Binder variants against actin-related protein 2/3 complex subunit 5

The target is actin-related protein 2/3 complex subunit 5 from Triparma.

Target sequence: MSSEEEISAAVNARKGKVAGMLSGDKTSALRVALTDPPVTSKNPDTKAINCNTVGDVITAVGESDIDSVIEKLEMAECDILMKYIYKLLGDTSHSDKSGVMLKWHAKLLKKTGMGSIVRSMTDRKTV

Starting minibinder, the first parent: SKSKLSKKIEKEYKKFQKQLRKSLKKRGSKSMEDIEKVIDNVKKAALKDPEYRPLFFELLKSILEALKELEEEEDDDDSDDDSQ

In silico complex, binder last:
Amino acid sequence: MSSEEEISAAVNARKGKVAGMLSGDKTSALRVALTDPPVTSKNPDTKAINCNTVGDVITAVGESDIDSVIEKLEMAECDILMKYIYKLLGDTSHSDKSGVMLKWHAKLLKKTGMGSIVRSMTDRKTV
Amino acid sequence: SKSKLSKKIEKEYKKFQKQLRKSLKKRGSKSMEDIEKVIDNVKKAALKDPEYRPLFFELLKSILEALKELEEEEDDDDSDDDSQ
């Protein structure tokens, strides 16, 4: 079990790695952002850093590329992404980007089906 | 007109709230409470910007269908699951 300090260090390292990848392969950036989500952290600020990291990637992807990125994700990654989309949609500080997040939601749902929404609504491990 | 579309948005939001409150009464999940916040934020965006309105209705439809599946699972398990 990782300490809060270890989780925070991992989340900040991931943020930096993802930022360096945004000018390149955004699929790889997204997969890194979805790695080892800080579900056991008790610090909301730590969780928010990784949520914002995911948000940075999905807003950097051009609309015409969303389908191809989603197609490359494993189903477990899709479930994590669905949780982040709901968290981002619920955050008023991102409300100017709700349209982008809604487009991701619709396209992701086509791949995952309703099960991903049900799991996002019922899973106790929160991102 | 805006008024007619705004009434449709409010009607679908009320259907969502009714179904969500049923699910919360049985479950009490924090994620379910967070879903209501999501819908409220997106509803506000859809009222301001017509571009988001089709996306809002798609989101609502998806969530309502997921809530319906949860209700059907609970009905199937309700007689068996009880208070384990």

Every structure, gain, loss and neutral result below is computed rather than measured.

E65K leaves predicted affinity about the same. Lysine in the binder's third helix rests against target M114 as glutamate did, while binder L70 loses target T122. The long side chain may matter more here than its charge.

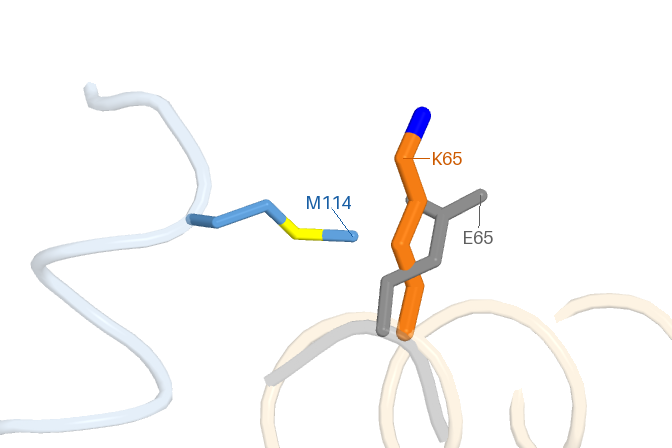
E65K beside target M114, with the old side chain gray, the new one orange and target residues blue. Here and below, any dashes link polar atoms that lie close in one sampled model; some don't hold up in repeat predictions, and the text doesn't count them.

V38L/A66M sharply decreases predicted affinity. In the parent, V38 in the second helix meets target Y86 and L89, and A66 in the third meets target I117. The variant has no reliable pose. Larger side chains may crowd the interface, but neither replacement is tested alone.

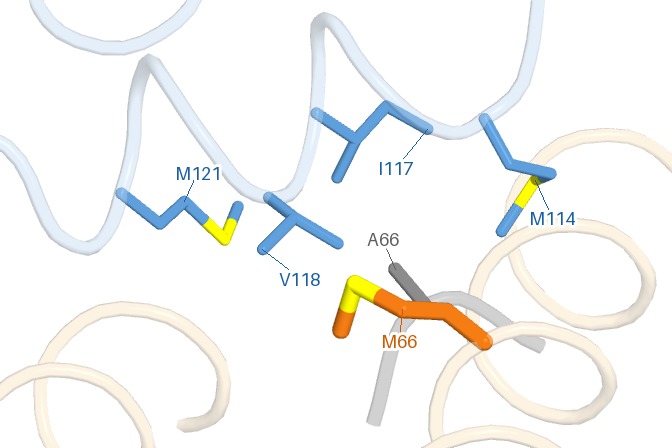
A66M with target M114, I117, V118 and M121.

L55Q is neutral in silico. Leucine in the third helix lies against target L102 and K103, and glutamine keeps only L102. The position apparently tolerates a polar group on a flexible side chain.

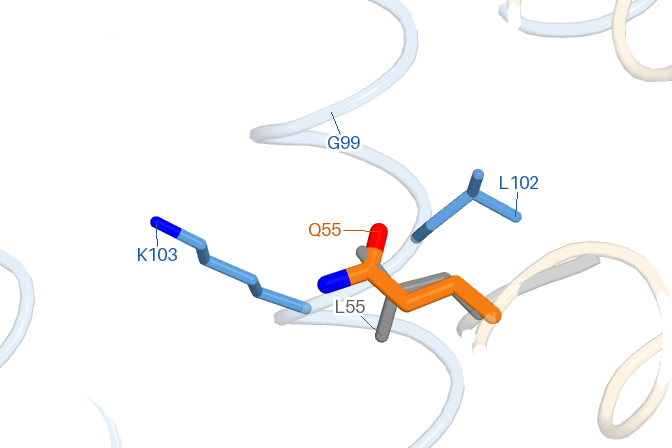
L55Q with target G99, L102 and K103.

L59E is expected to hurt badly. The leucine, one helical turn beyond position 55, contacts target L102 and H105, whereas the glutamate variant cannot be placed with confidence. Burying a carboxylate in this nonpolar contact is probably costly.

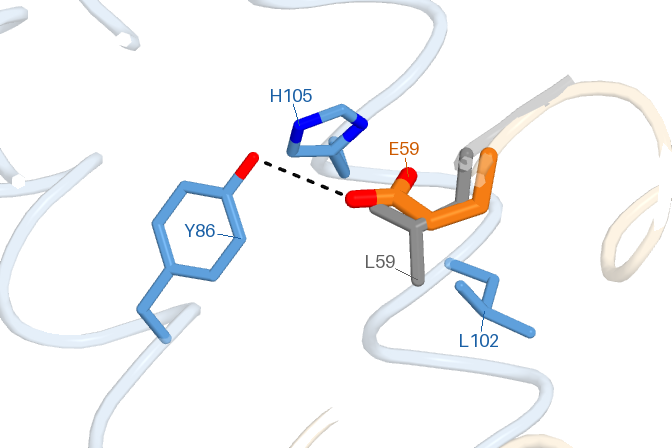
L59E with target Y86, L102 and H105.

With N41Y, the modelled interaction gets much weaker. The asparagine in the second helix hydrogen bonds to the backbone of target L89 and G90. Tyrosine leaves the pose uncertain, plausibly because its bulky ring cannot reproduce the small amide's bonds.

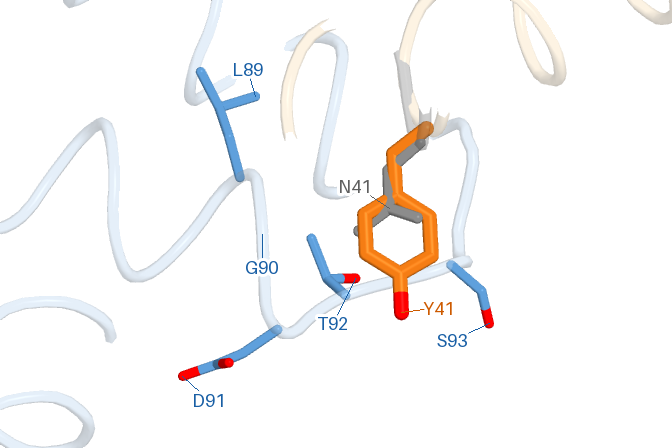
N41Y beside the target stretch from L89 to S93.

L55I underperforms the parent by a wide margin in silico. Isoleucine only grazes target L102 and no longer contacts K103, and binder L59 also loses L102. Since glutamine is tolerated, the likely problem is shape: isoleucine branches next to the backbone, unlike leucine and glutamine.

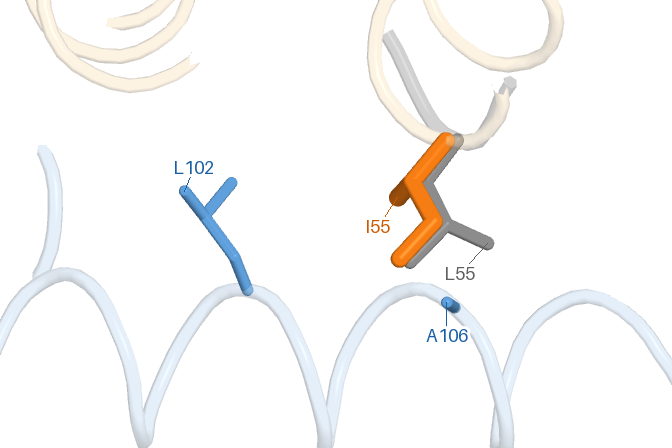
L55I with target L102 and A106, the old binder overlaid on the new pose.

For N41V/I63S, the predicted effect is strongly negative. Valine cannot make the side-chain hydrogen bonds of N41, and serine removes much of the nonpolar surface that I63, in the third helix, sets against target Y86. No dependable pose emerges, and either loss could be responsible.

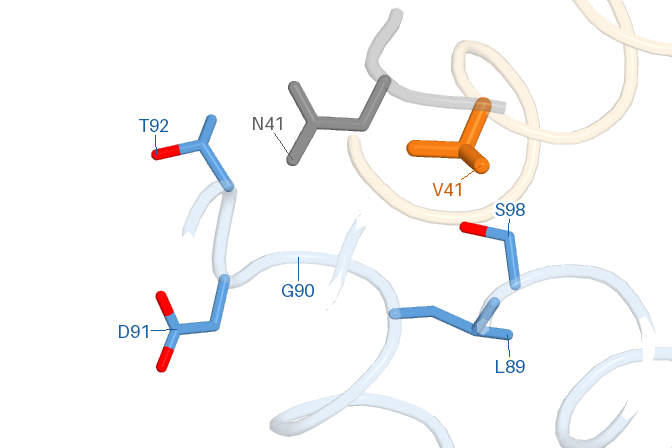
N41V with target L89, G90, D91, T92 and S98.

E69R makes no appreciable difference to predicted affinity. Glutamate in the third helix only brushes target M114 and V118, while the longer arginine settles against M114. This extra contact seems to be worth little.

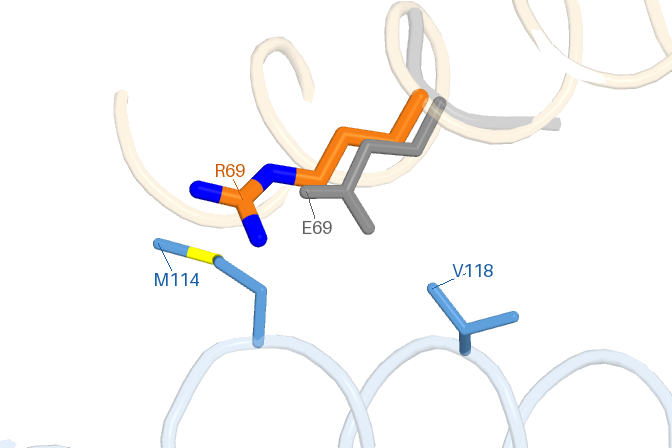
E69R with target M114 and V118.

K7A leaves the modelled interaction essentially unchanged. Neither lysine nor alanine at this position in the first helix makes a lasting contact with the target. The starting design remains the parent.

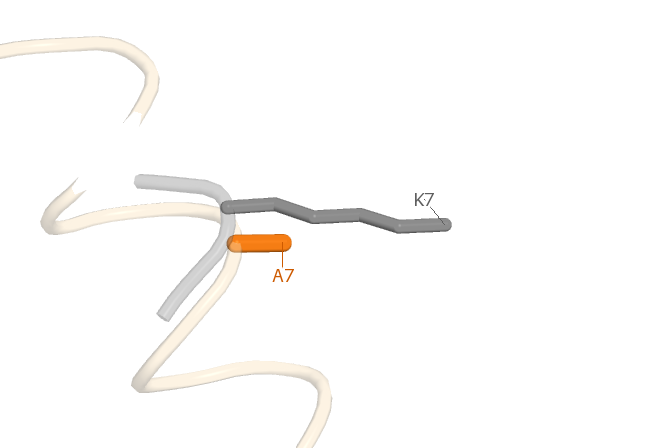
K7A, with no target residue near enough to be drawn.

L59I increases predicted affinity and becomes the parent. Isoleucine contacts target L102 and H105 just as leucine did, while binder E65 draws away from target M114. The contacts do not explain the gain. Unlike glutamate, isoleucine keeps the site nonpolar, and its shape may fit better.

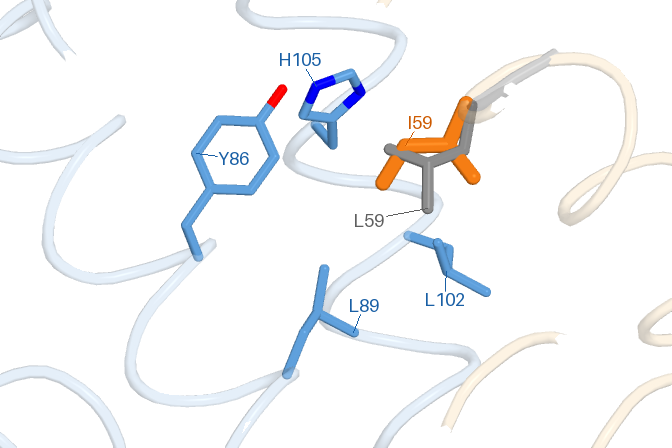
L59I with target Y86, L89, L102 and H105.

I35S/E69D is expected to hurt considerably. I35 in the second helix spans target Y86 and M121, but serine barely reaches M121, and the shorter aspartate gives up E69's marginal contacts. Lost hydrophobic packing at 35 is the likelier cause, though the two are not separated.

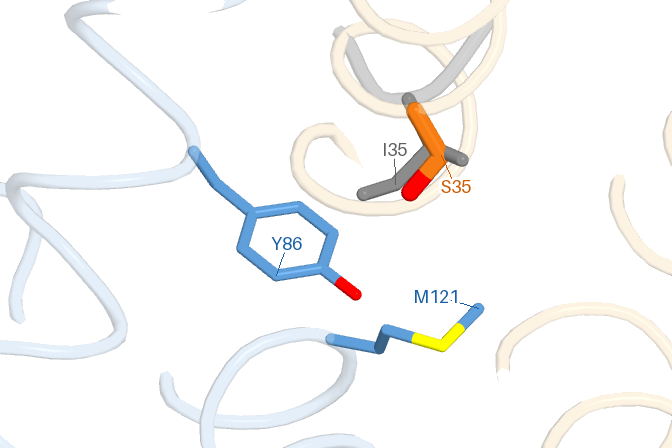
I35S with target Y86 and M121.

N41F greatly weakens the modelled interaction. Phenylalanine has no polar group to replace asparagine's bonds to the target backbone, and no credible pose results. Together with N41Y, this suggests that the site needs a compact hydrogen bond donor.

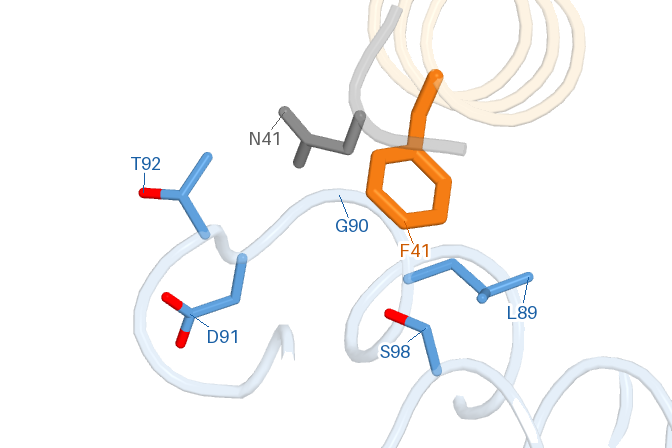
N41F with target L89, G90, D91, T92 and S98.

Predicted affinity decreases with E65I. Isoleucine packs against target M114, which this parent's glutamate hardly touches. Binder E51 gains a salt bridge to target K103, while binder S29 loses a hydrogen bond to the backbone of target M121. That loss may contribute, as may isoleucine's lower helix propensity compared with glutamate or lysine.

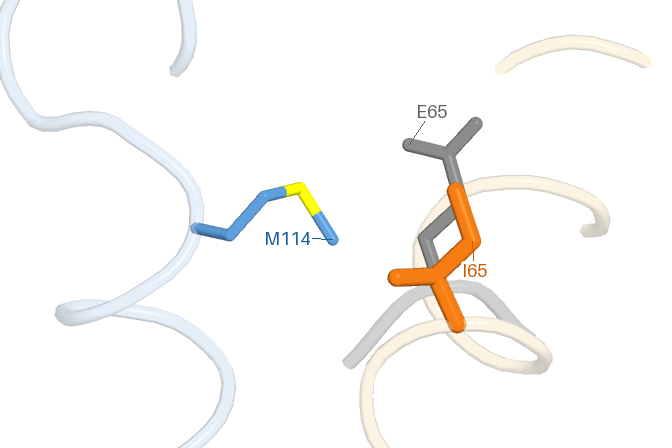
E65I beside target M114.

Y52F/A66Y has a large negative predicted effect. In the third helix, Y52 contacts target G99, and phenylalanine adds L102 and K103. Tyrosine at 66 trades alanine's contacts with target I117 and M121 for V118 and T122, and the pose shifts.

Binder V38 and L55 gain target M121 and H105, respectively, but binder S29 and S31 lose M121, binder I35 loses target Y86, and binder E51 approaches the like-charged target E63. Bulk at 66 may displace the helix, consistent with V38L/A66M, although neither variant isolates it.

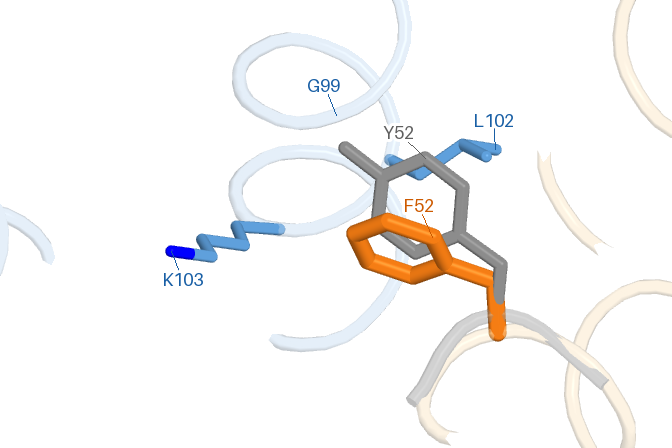
Y52F with target G99, L102 and K103, the old binder overlaid on the new pose.

E58V underperforms in silico. Both side chains at this third-helix position only skim target A106, and binder L70 gains a contact with target V118. These contacts do not account for the decline; valine may simply suit the helix less well.

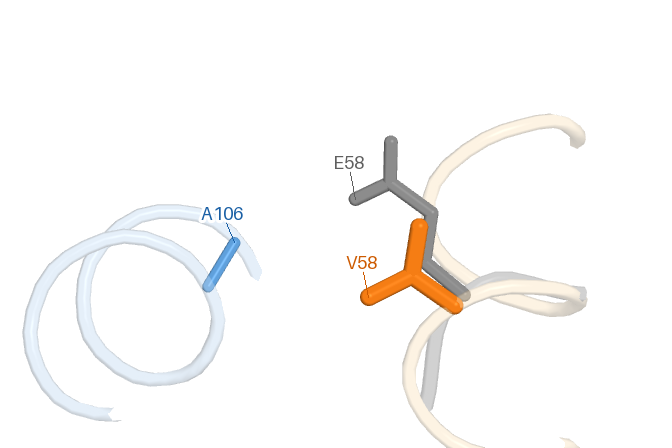
E58V beside target A106.

The modelled interaction becomes far weaker with V42D/E58R. In the parent, V42 in the second helix rests on target L102, and E58 is peripheral. The variant's pose is unresolved. An aspartate charge against leucine is a plausible cause, but arginine may contribute.

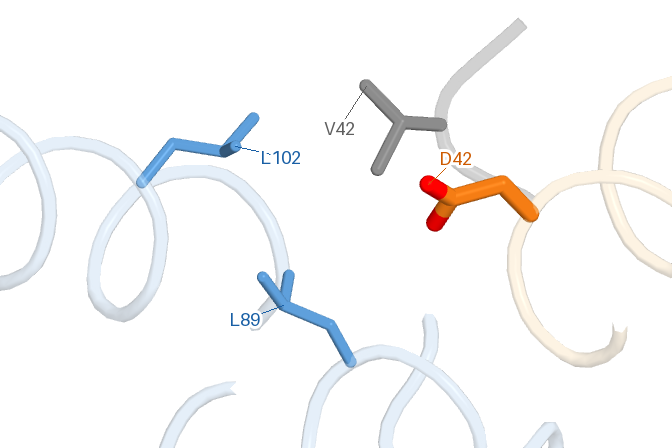
V42D with target L89 and L102, the variant overlaid on the parent's pose.

I35F/V42S outperforms the parent in silico and is carried forward. Phenylalanine keeps isoleucine's contacts with target Y86 and M121, and serine keeps valine's with target L102. Binder E51 gains a salt bridge to target K103, and binder L70 gains target V118 and M121. Binder S29 loses its hydrogen bond to M121, S31 its packing there, and N41 its bond to target G90.

An aromatic ring may fit well between tyrosine and methionine, but neither replacement can take sole credit. The salt bridge also appears with E65I, so it does not guarantee a gain.

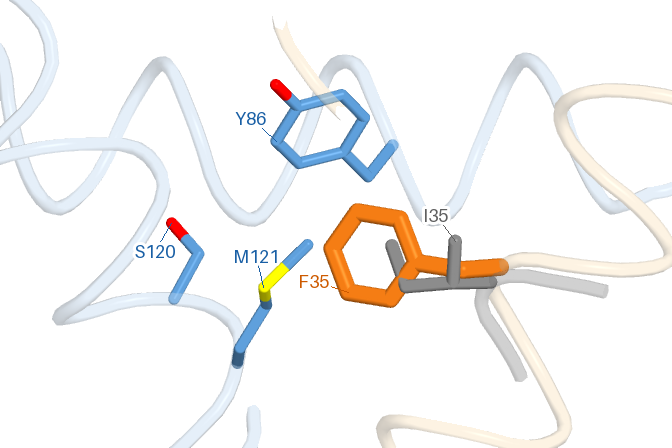
I35F with target Y86, S120 and M121.

The best design combines I35F/V42S/L59I. It has a confidently modelled interface and far outperforms the starting design in silico.

Final sequence: SKSKLSKKIEKEYKKFQKQLRKSLKKRGSKSMEDFEKVIDNSKKAALKDPEYRPLFFEILKSILEALKELEEEEDDDDSDDDSQ

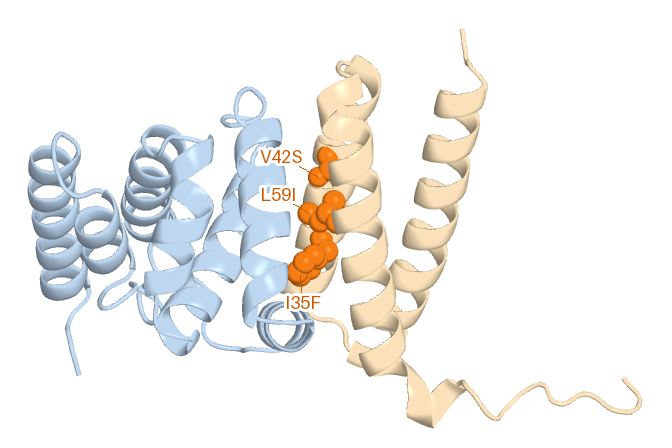
The final complex, with the target pale blue, the binder pale orange and side chains that differ from the start as orange spheres.

The predictions favor a largely nonpolar face on the binder's second and third helices. Binder F35 and V38 cover target Y86, with V38 also meeting L89. Binder F35, I63, A66, L67 and L70 surround target M121, and A66 and L70 extend the contact to target I117, V118 and T122. The results point to a large hydrophobic residue at 35 and a small one at 66, and support keeping V38 and I63, although all of this evidence comes from paired replacements.

Around target L102, the predictions favor isoleucine at binder position 59, leucine or glutamine at 55, and a small uncharged residue at 42. Binder N41 is best kept for its hydrogen bond to the backbone of target L89. The final model also has binder S31 bonded to the backbone of target M121 and binder E51 paired with target K103, though neither position is varied.

The predictions disfavor aromatic rings at binder position 41, glutamate at 59, isoleucine at 55 or 65, and valine at 58. Aspartate at 42, serine at 35 or 63, and bulk at 38 or 66 are also suspect. Positive charge at 65 or 69 is tolerated, but closer contact with target M114 from those positions brings no predicted benefit.